# Swapping side chains on a minibinder against a DjlA domain protein

The surface covered by this binder took in the target's N-terminal tip, the helix that followed it, and a loop and neighbouring helix much later in the chain. The target was a co-chaperone DjlA N-terminal domain-containing protein from Pseudomonadota, and the binder was a four-helix miniprotein of 71 residues. All structures and changes in binding described here were computed predictions, not measurements.

Target sequence: MLAWLKTNAAKARDTLTTEVAKFKNQKFMDATTAGCAIVAAADDDISAVEKSKMVGFITNSPELKVFDLKDVINSFNDHCTKFEFDLQIGRAEALKVVGKLKGNDGAARLLVRVVCSVGASDGNFDDKEKAACRLICLELGLNPADFEL

Starting binder sequence: SEEADERLLLRALRRLFRRAGVRDADRRADRLMETAPDISDEAFFENVARFLGMSLDQALMAAAAEVERLQ

Modelled complex:
């Protein structure tokens, strides 16, 4: 049972990491960090605690290790800074960045899987975070049901 | 040992169920662990995923990470 879990969790993680590597580019990275910022602000606030929590998830996420970690964190913090200045405008801009993947079905679906994986990494994937992921799906023209949202 | 592995997994599942807001998290984790001898490992973790409201792959990654934190 524990051995089965470790083996199959590693397979799931390797599959996701391999898929992210196929879309290793700045546009996909910026869209993914924009999605993470939207989830971090799922309760309509972007506190220092929420930012630190999400940075921790990003830092420990094998899926995002195909990117330079400094670039990922800088991109995430840039999105959050806009939210701190004006949440409504910052959220709209982040959704627009996510929306740049619309029409590329493979990349768009992968972004949703990566963002959901990062948000669920400690098992605390609540209804507000799921609602934020649903907004991302709608921006990409995807069906939330395909992602257990 | 197999007994130690079961205790570790049970402890991890209790923590995950609490964090996910599962009602009666500890009791539900304990009852699910009681089914382990009677079902396949895949079926067991499909049930874990159902309780967490996650896909199987997400639940596997979350459970494995929680086990690692407890070691």
């Amino acid at each position: 049972m524990l051995a089965w879990l470790k083996t199959n969790a590693a397979k799931a993680r390797d599959t996701l990491t391999t898929e992210v590597a196929k879309f290793k580019n700045q546009k996909f990275m910026d869209a993914t960090t924009a999605g993470c910022a939207i989830v971090a602000a799922a309760d309509d606030d972007i506190s220092a605690v929420e930012k630190s929590k999400m940075v921790g998830f990003i830092t420990n996420s094998p899926e995002l290790k195909v990117f330079d970690l400094k670039d990922v964190i800088n991109s995430f913090n840039d999105h959050c800074t806009k939210f701190e200045f004006d949440l409504q405008i910052g959220r709209a801009e982040a959704l627009k960045v996510v929306g740049k993947l619309k029409g590329n079905d493979g990349a768009a679906r992968l972004l949703v899987r990566v963002v959901c994986s990062v948000g669920a990494s400690d098992g605390n994937f609540d209804d507000k975070e799921k609602a934020a992921c649903r907004l991302i799906c709608l921006e990409l023209g995807l069906n939330p049901a395909d992602f257990e949202l | 040992s197999e007994e130690a592995d079961e205790r570790l997994l049970l402890r991890a599942l209790r923590r995950l169920f609490r964090r996910a807001g599962v009602r009666d998290a500890d009791r539900r984790a304990d009852r699910l662990m009681e089914t382990a001898p009677d079902i396949s490992d895949e079926a067991f973790f499909e049930n874990v995923a159902r309780f967490l409201g996650m896909s199987l792959d997400q639940a596997l990654m979350a459970a494995a990470a929680e086990v690692e934190r407890l070691q």

Each trial was made from, and compared with, the best binder up to that point, called the parent sequence.

## Trial 1: Binder position 69

The first swap put tyrosine in place of Arg69, a helix 4 residue that hydrogen-bonded to the backbone of target Ser121. It was predicted to be neutral and was not kept. Tyrosine found no steady contact, which suggested that the hydrogen bond had contributed little.

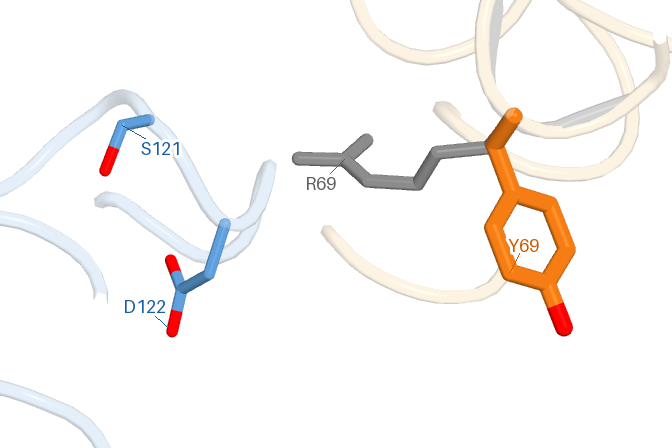
Tyrosine (new side chain, orange) in place of Arg69 (old side chain, gray), with target Ser121 and Asp122 (blue). Throughout, dashed lines are the polar contacts of just the one model drawn; the text goes by what most predictions agree on, which may be fewer bonds.

## Trial 2: Binder position 65

Arginine went in place of Ala65, which only grazed target Ser121 from helix 4. Predicted binding was essentially unchanged, and alanine stayed. The longer side chain rested against Ser121, but contact with this small polar residue apparently added little.

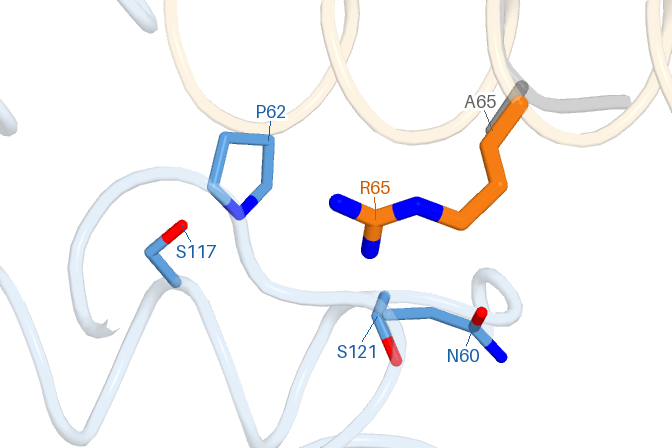
Arginine in place of Ala65, with target Asn60, Pro62, Ser117 and Ser121.

## Trial 3: Binder position 20

In helix 1, leucine was tried in place of Ala20, which lightly brushed target Gly123. The swap was predicted to be tolerated, without a gain, and was set aside. Leucine reached target Phe125, a reasonable hydrophobic pairing, so the contacts did not explain the lack of benefit.

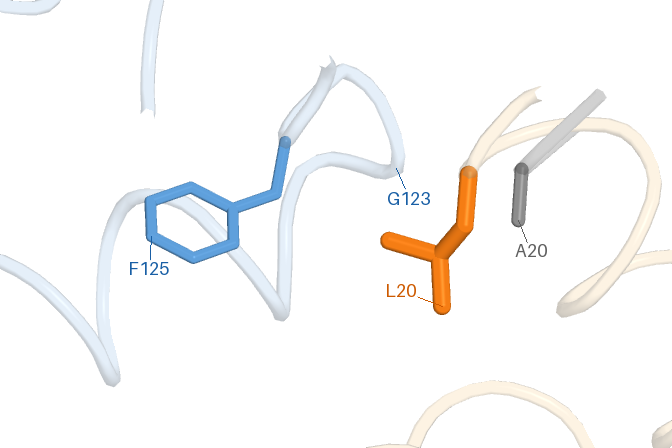
Leucine in place of Ala20, with target Gly123 and Phe125.

## Trial 4: Binder positions 44 and 60

This trial combined tyrosine in place of Phe44 with glycine in place of Leu60. Phe44, in helix 3, touched target Met1, while Leu60, in helix 4, nestled among target Trp4, Leu5, Asn8 and Ala9. The modelled interface deteriorated, and both swaps were dropped. The variant could not be placed reliably on the target. Glycine removed a hydrophobic side chain and may have loosened the helix, though tyrosine could also have contributed.

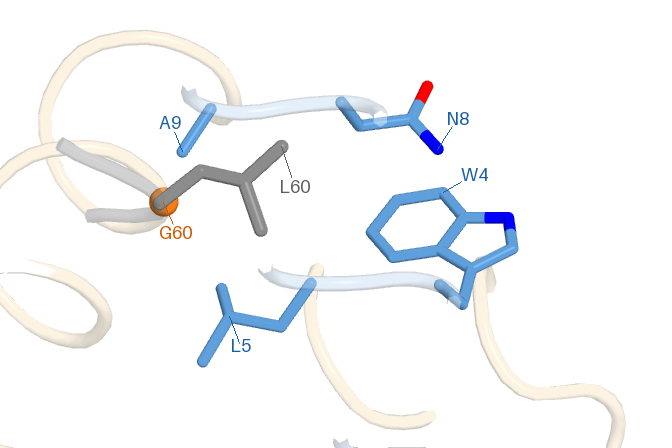
Glycine in place of Leu60, with target Trp4, Leu5, Asn8 and Ala9.

## Trial 5: Binder position 41

Proline went in place of Asp41, a helix 3 residue that hydrogen-bonded to the backbone of target Met1 and lay against Met1 and Trp4. The swap was predicted to be neutral, so the parent sequence stood. Proline still touched both residues, although the hydrogen bond disappeared, as did binder Ala36's contact with Met1. Its nonpolar ring may have made up the difference.

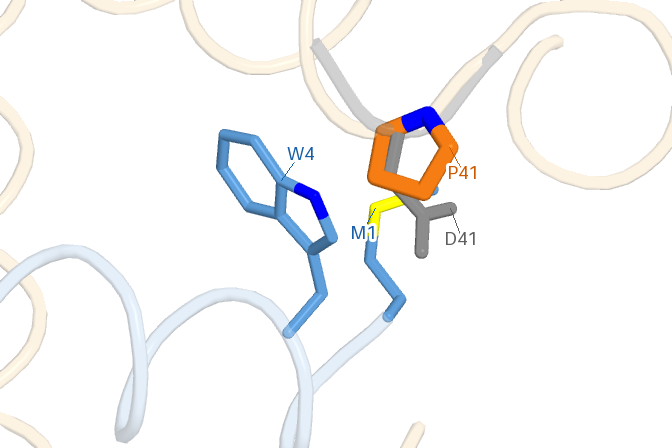
Proline in place of Asp41, with target Met1 and Trp4.

## Trial 6: Binder positions 57 and 58

Helix 4 received glutamate in place of Asp57 and valine in place of Gln58. The aspartate had rested on target Ala12, and the glutamine had scarcely reached target Cys116 and Ser117. Predicted binding was far stronger, and both swaps entered the parent sequence.

Glu57 formed a salt bridge with target Arg113, and Val58 settled against Cys116 and Ser117. Binder Leu52 gained a backbone hydrogen bond to target Lys130, while binder Met54 and Ala62 met target Phe125 and Ala120, respectively. Glutamate's extra carbon probably brought its charge within reach, and compact valine seemed to suit the small side chains opposite. Neither swap could be credited alone.

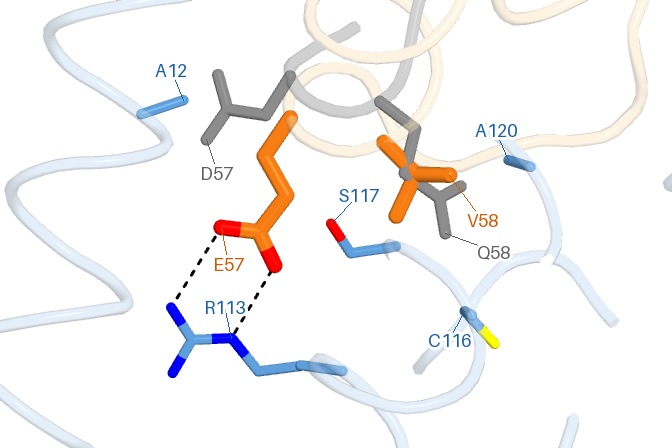
Glutamate in place of Asp57 and valine in place of Gln58, with target Ala12, Arg113, Cys116, Ser117 and Ala120.

## Trial 7: Binder positions 19 and 69

Serine in place of Arg19 was paired with aspartate in place of Arg69. Arg19, in helix 1, touched target Gly123, while Arg69 leaned on target Phe57 and hydrogen-bonded to the backbone of target Ser121. The pair was predicted to be deleterious and was discarded. Ser19 still touched Gly123, but Asp69 had no lasting partner. A more negative binder surface may have been unwelcome near target Asp122.

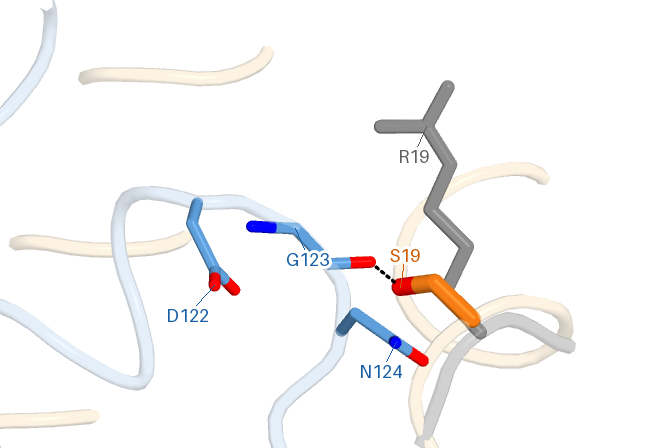
Serine in place of Arg19, with target Asp122, Gly123 and Asn124.

## Trial 8: Binder position 60

Lysine was put in place of Leu60, which sat among target Trp4, Leu5, Asn8 and Ala9. Predicted binding was far weaker, and leucine was retained. No dependable arrangement of the complex emerged. The likely cause was the cost of burying a charge against a mostly hydrophobic patch with no acidic partner.

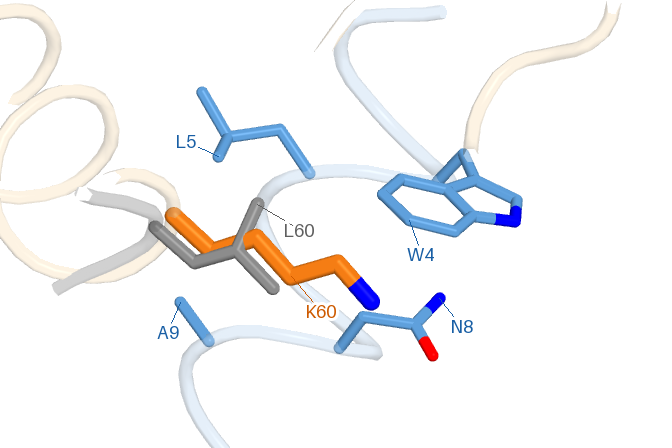
Lysine in place of Leu60, laid onto the parent's pose, with target Trp4, Leu5, Asn8 and Ala9.

## Trial 9: Binder positions 41 and 58

Methionine in place of Asp41 came with serine in place of Val58. Asp41 engaged target Met1 and Trp4, and Val58 covered target Cys116 and Ser117. The modelled interface deteriorated sharply, and neither swap was kept. The binder's placement was too uncertain to read new contacts. Since position 41 had accepted proline, losing valine's nonpolar surface was a plausible cause, but methionine could not be cleared.

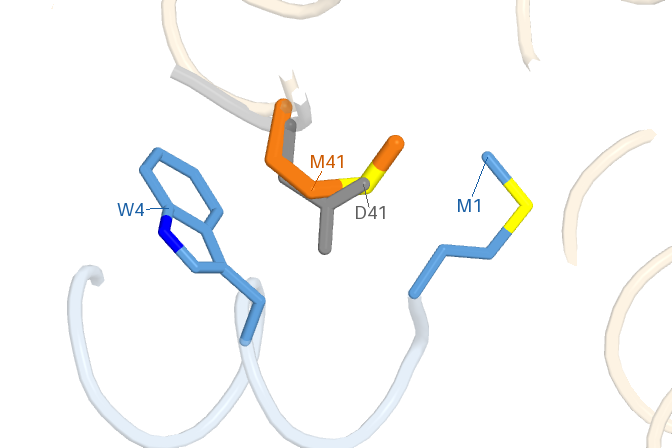
Methionine in place of Asp41, with target Met1 and Trp4.

## Trial 10: Binder positions 52 and 69

This trial put alanine in place of Leu52 and lysine in place of Arg69. Leu52, at the end of helix 3, made a backbone hydrogen bond to target Lys130, and Arg69 contacted target Phe57 and Ser121. Together the swaps were predicted to be beneficial, and both joined the parent sequence.

Ala52 preserved the bond to Lys130, and Lys69 bonded to the Ser121 backbone without resting on Phe57. Binder Arg19 gained a backbone-to-backbone hydrogen bond with target Phe125, while binder Ala64 lost touch with target Leu5. The benefit may have come from a small shift in how the binder sat, caused by either swap or both.

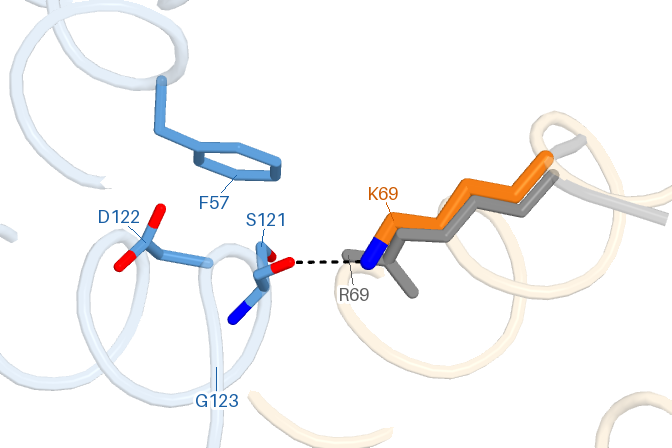
Lysine in place of Arg69, with target Phe57, Ser121, Asp122 and Gly123.

## Trial 11: Binder position 55

In the loop before helix 4, proline went in place of Ser55, which only skimmed target Phe147 and Glu148. The modelled interface improved, and this variant became the parent sequence.

Pro55 lay against target Cys116 and Phe147. Binder Ala20 took over from Gly53 in making a backbone hydrogen bond to target Lys130. Binder Arg50 and Glu57 met target Glu148 and Ala12, respectively, while binder Met54 and Ala62 left target Ala120. Proline probably offered a nonpolar ring to a hydrophobic patch and also stiffened the loop.

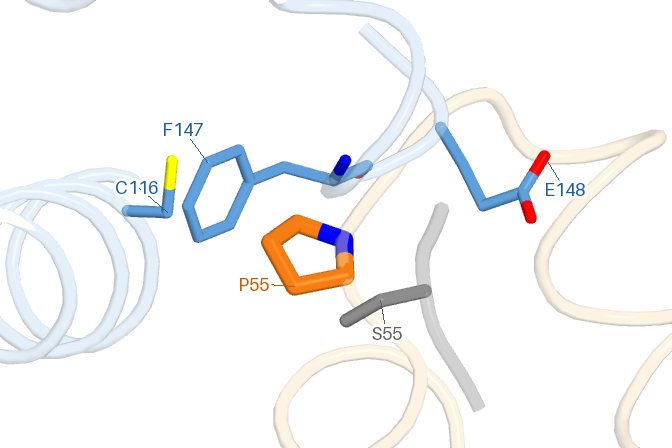
Proline in place of Ser55, with target Cys116, Phe147 and Glu148.

## Trial 12: Binder position 44

Serine was tried in place of Phe44, whose ring pressed against target Met1. The swap was predicted to be severely damaging and was rejected. Ser44 had no steady contact, and binder Ala36 and Asp41 also lost their hold on Met1. New contacts from binder Ser40 to target Trp4 and from binder Glu57 to target Arg113 did not compensate. The large ring appeared to support the whole seat for Met1.

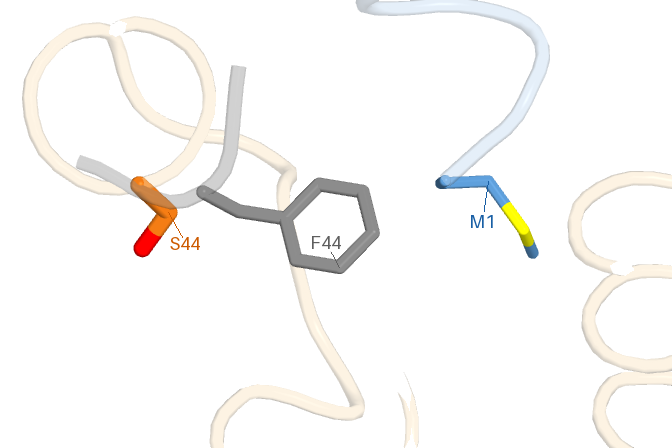
Serine in place of Phe44, with target Met1.

## Trial 13: Binder positions 20 and 53

Valine in place of Ala20 accompanied proline in place of Gly53. Ala20's backbone bonded to target Lys130, while Gly53, in the loop, faintly touched target Phe125, Lys130, Glu148 and Leu149. Predicted binding became much weaker, and the parent sequence stood.

Val20 rested on Phe125, and Pro53 lay against Lys130 and took over the backbone bond. Among other shifts, binder Arg19 lost its backbone bond to Phe125, and binder Arg50 left Glu148. Position 20 had accepted leucine in an earlier parent, so loop strain from proline seemed the likelier cause, though this was not isolated.

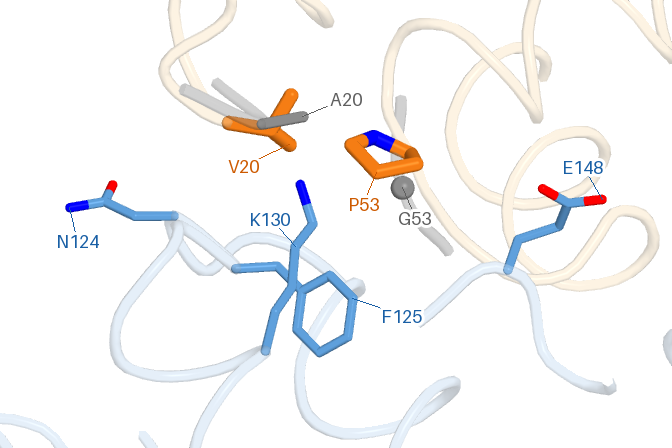
Valine in place of Ala20 and proline in place of Gly53, with target Asn124, Phe125, Lys130 and Glu148.

## Trial 14: Binder positions 41 and 60

Alanine went in place of Asp41, beside target Met1 and Trp4, and serine in place of Leu60, among target Trp4, Leu5, Asn8 and Ala9. The combination was predicted to be deleterious and was dropped. Ala41 touched only Trp4, and Ser60 hardly reached its patch. A small polar side chain probably left that surface poorly covered, although losing the Met1 contacts may also have mattered.

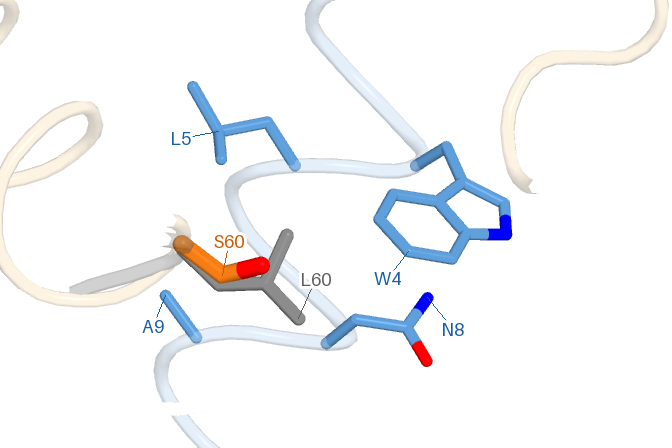
Serine in place of Leu60, with target Trp4, Leu5, Asn8 and Ala9.

## Trial 15: Binder position 53

Serine was put in place of Gly53, which brushed target Phe125, Lys130, Glu148 and Leu149. The modelled interface deteriorated, so glycine remained. Ser53 leaned on Lys130 and binder Glu57 on target Arg113, but binder Arg50 lost Glu148 and Glu57 lost target Ala12. As in the trial with proline, the loop seemed to need glycine's small size or backbone freedom.

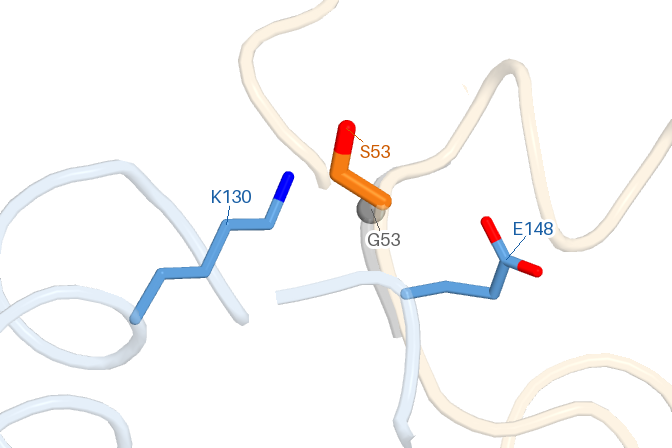
Serine in place of Gly53, with target Lys130 and Glu148.

## Trial 16: Binder position 45

Helix 3 received tyrosine in place of Phe45, which lay against target Trp4 and Leu5. Predicted binding stayed about level, and the swap was not adopted. Tyrosine kept those contacts, touched target Met1 and hydrogen-bonded to its backbone. The shared ring probably did the work, with the new bond perhaps only repaying the hydroxyl's loss of water.

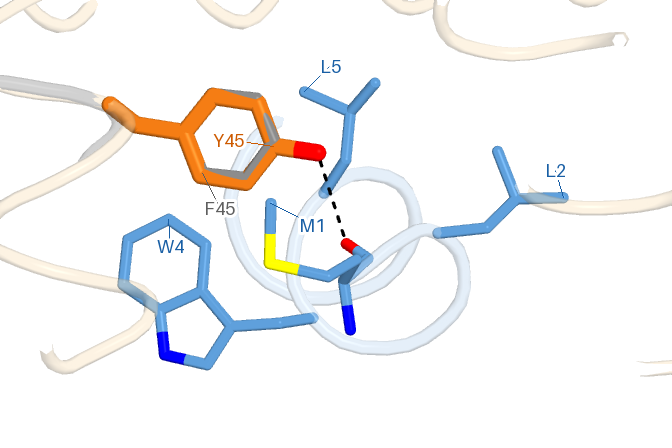
Tyrosine in place of Phe45, with target Met1, Leu2, Trp4 and Leu5.

## Trial 17: Binder positions 42 and 60

Proline in place of Glu42 was combined with phenylalanine in place of Leu60. Both original residues touched target Trp4, and Leu60 also met target Leu5, Asn8 and Ala9. The pair was predicted to be damaging and was discarded.

Pro42 had no stable contact, and Phe60 kept all of leucine's partners except Trp4. Target Met1 lost contacts with binder Leu9 and Ala36 and its bond to Asp41, engaging binder Asp5 instead. Proline may have disturbed helix 3, or the bulkier ring may have fitted poorly.

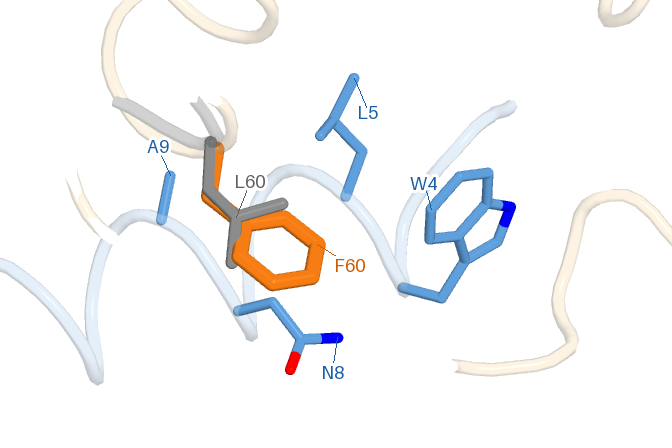
Phenylalanine in place of Leu60, with target Trp4, Leu5, Asn8 and Ala9.

## Trial 18: Binder positions 44 and 57

Tyrosine went in place of Phe44, next to target Met1, and alanine in place of Glu57, which touched target Ala12 and paired with target Arg113. Predicted binding was weaker, and neither swap was carried forward. Tyr44 still met Met1, as did binder Met33 now, whereas Ala57 merely grazed Ala12. The missing salt bridge was the simplest explanation, but tyrosine was never tested alone here.

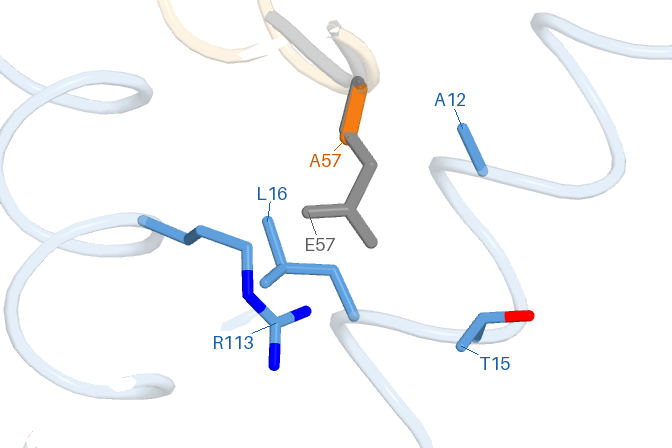
Alanine in place of Glu57, with target Ala12, Thr15, Leu16 and Arg113.

## Trial 19: Binder positions 41 and 54

Proline in place of Asp41 returned, now with valine in place of Met54. Asp41 engaged target Met1 and Trp4, and Met54 reached target Phe125 from the loop. The modelled interface deteriorated, and the parent sequence was retained. Both new residues kept those partners, but the hydrogen bond to Met1 vanished, binder Ala36 left Met1, and binder Glu57 left target Ala12. Proline alone had been neutral in an earlier parent, so the shorter, branched valine was the likelier cause.

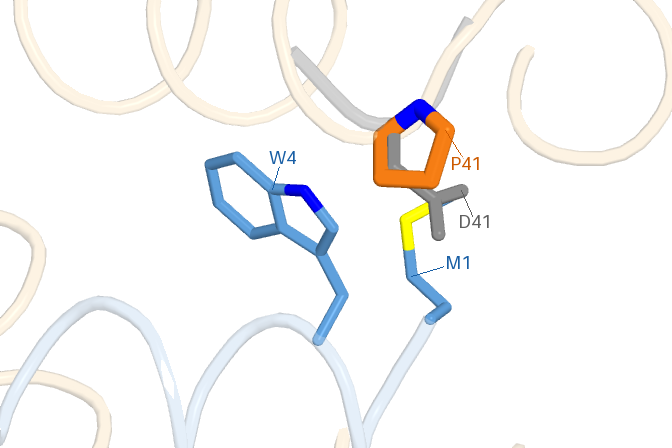
Proline in place of Asp41, with target Met1 and Trp4.

## The resulting design

The best design came from trial 11, with a confidently modelled interface and far stronger predicted binding than the start. It carried alanine in place of Leu52, proline in place of Ser55, glutamate in place of Asp57, valine in place of Gln58 and lysine in place of Arg69.

Final binder sequence: SEEADERLLLRALRRLFRRAGVRDADRRADRLMETAPDISDEAFFENVARFAGMPLEVALMAAAAEVEKLQ

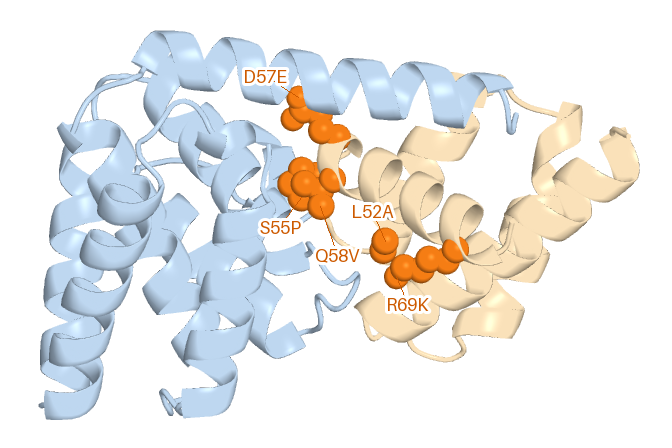
The whole final complex, with the target in pale blue, the binder in pale orange and the side chains that differed from the start as orange spheres.

## What this target wanted from a binder

The predictions favored hydrophobic cover for the target's N-terminal segment. Binder position 44 called for a large ring against target Met1, and position 60 for leucine among target Trp4, Leu5, Asn8 and Ala9. Either phenylalanine or tyrosine served at binder position 45.

Across the rest of the site, they favored a long acidic side chain at binder position 57 facing target Arg113, together with compact, nonpolar valine at 58 against target Cys116 and Ser117. The preceding binder loop did best with glycine at 53, proline at 55 against target Cys116 and Phe147, and probably methionine at 54. Binder Ala52 and Lys69 were predicted to be advantageous as a pair, although Lys69 made no steady contact in the final model.

The clearest binder swaps to avoid were lysine at 60 and serine at 44 or 53. Paired swaps also cautioned, less firmly, against shrinking or enlarging Leu60, putting proline at 53, removing the charge at 57 and putting serine at 58. Simply adding a contact, as at positions 20 and 65, brought no predicted gain.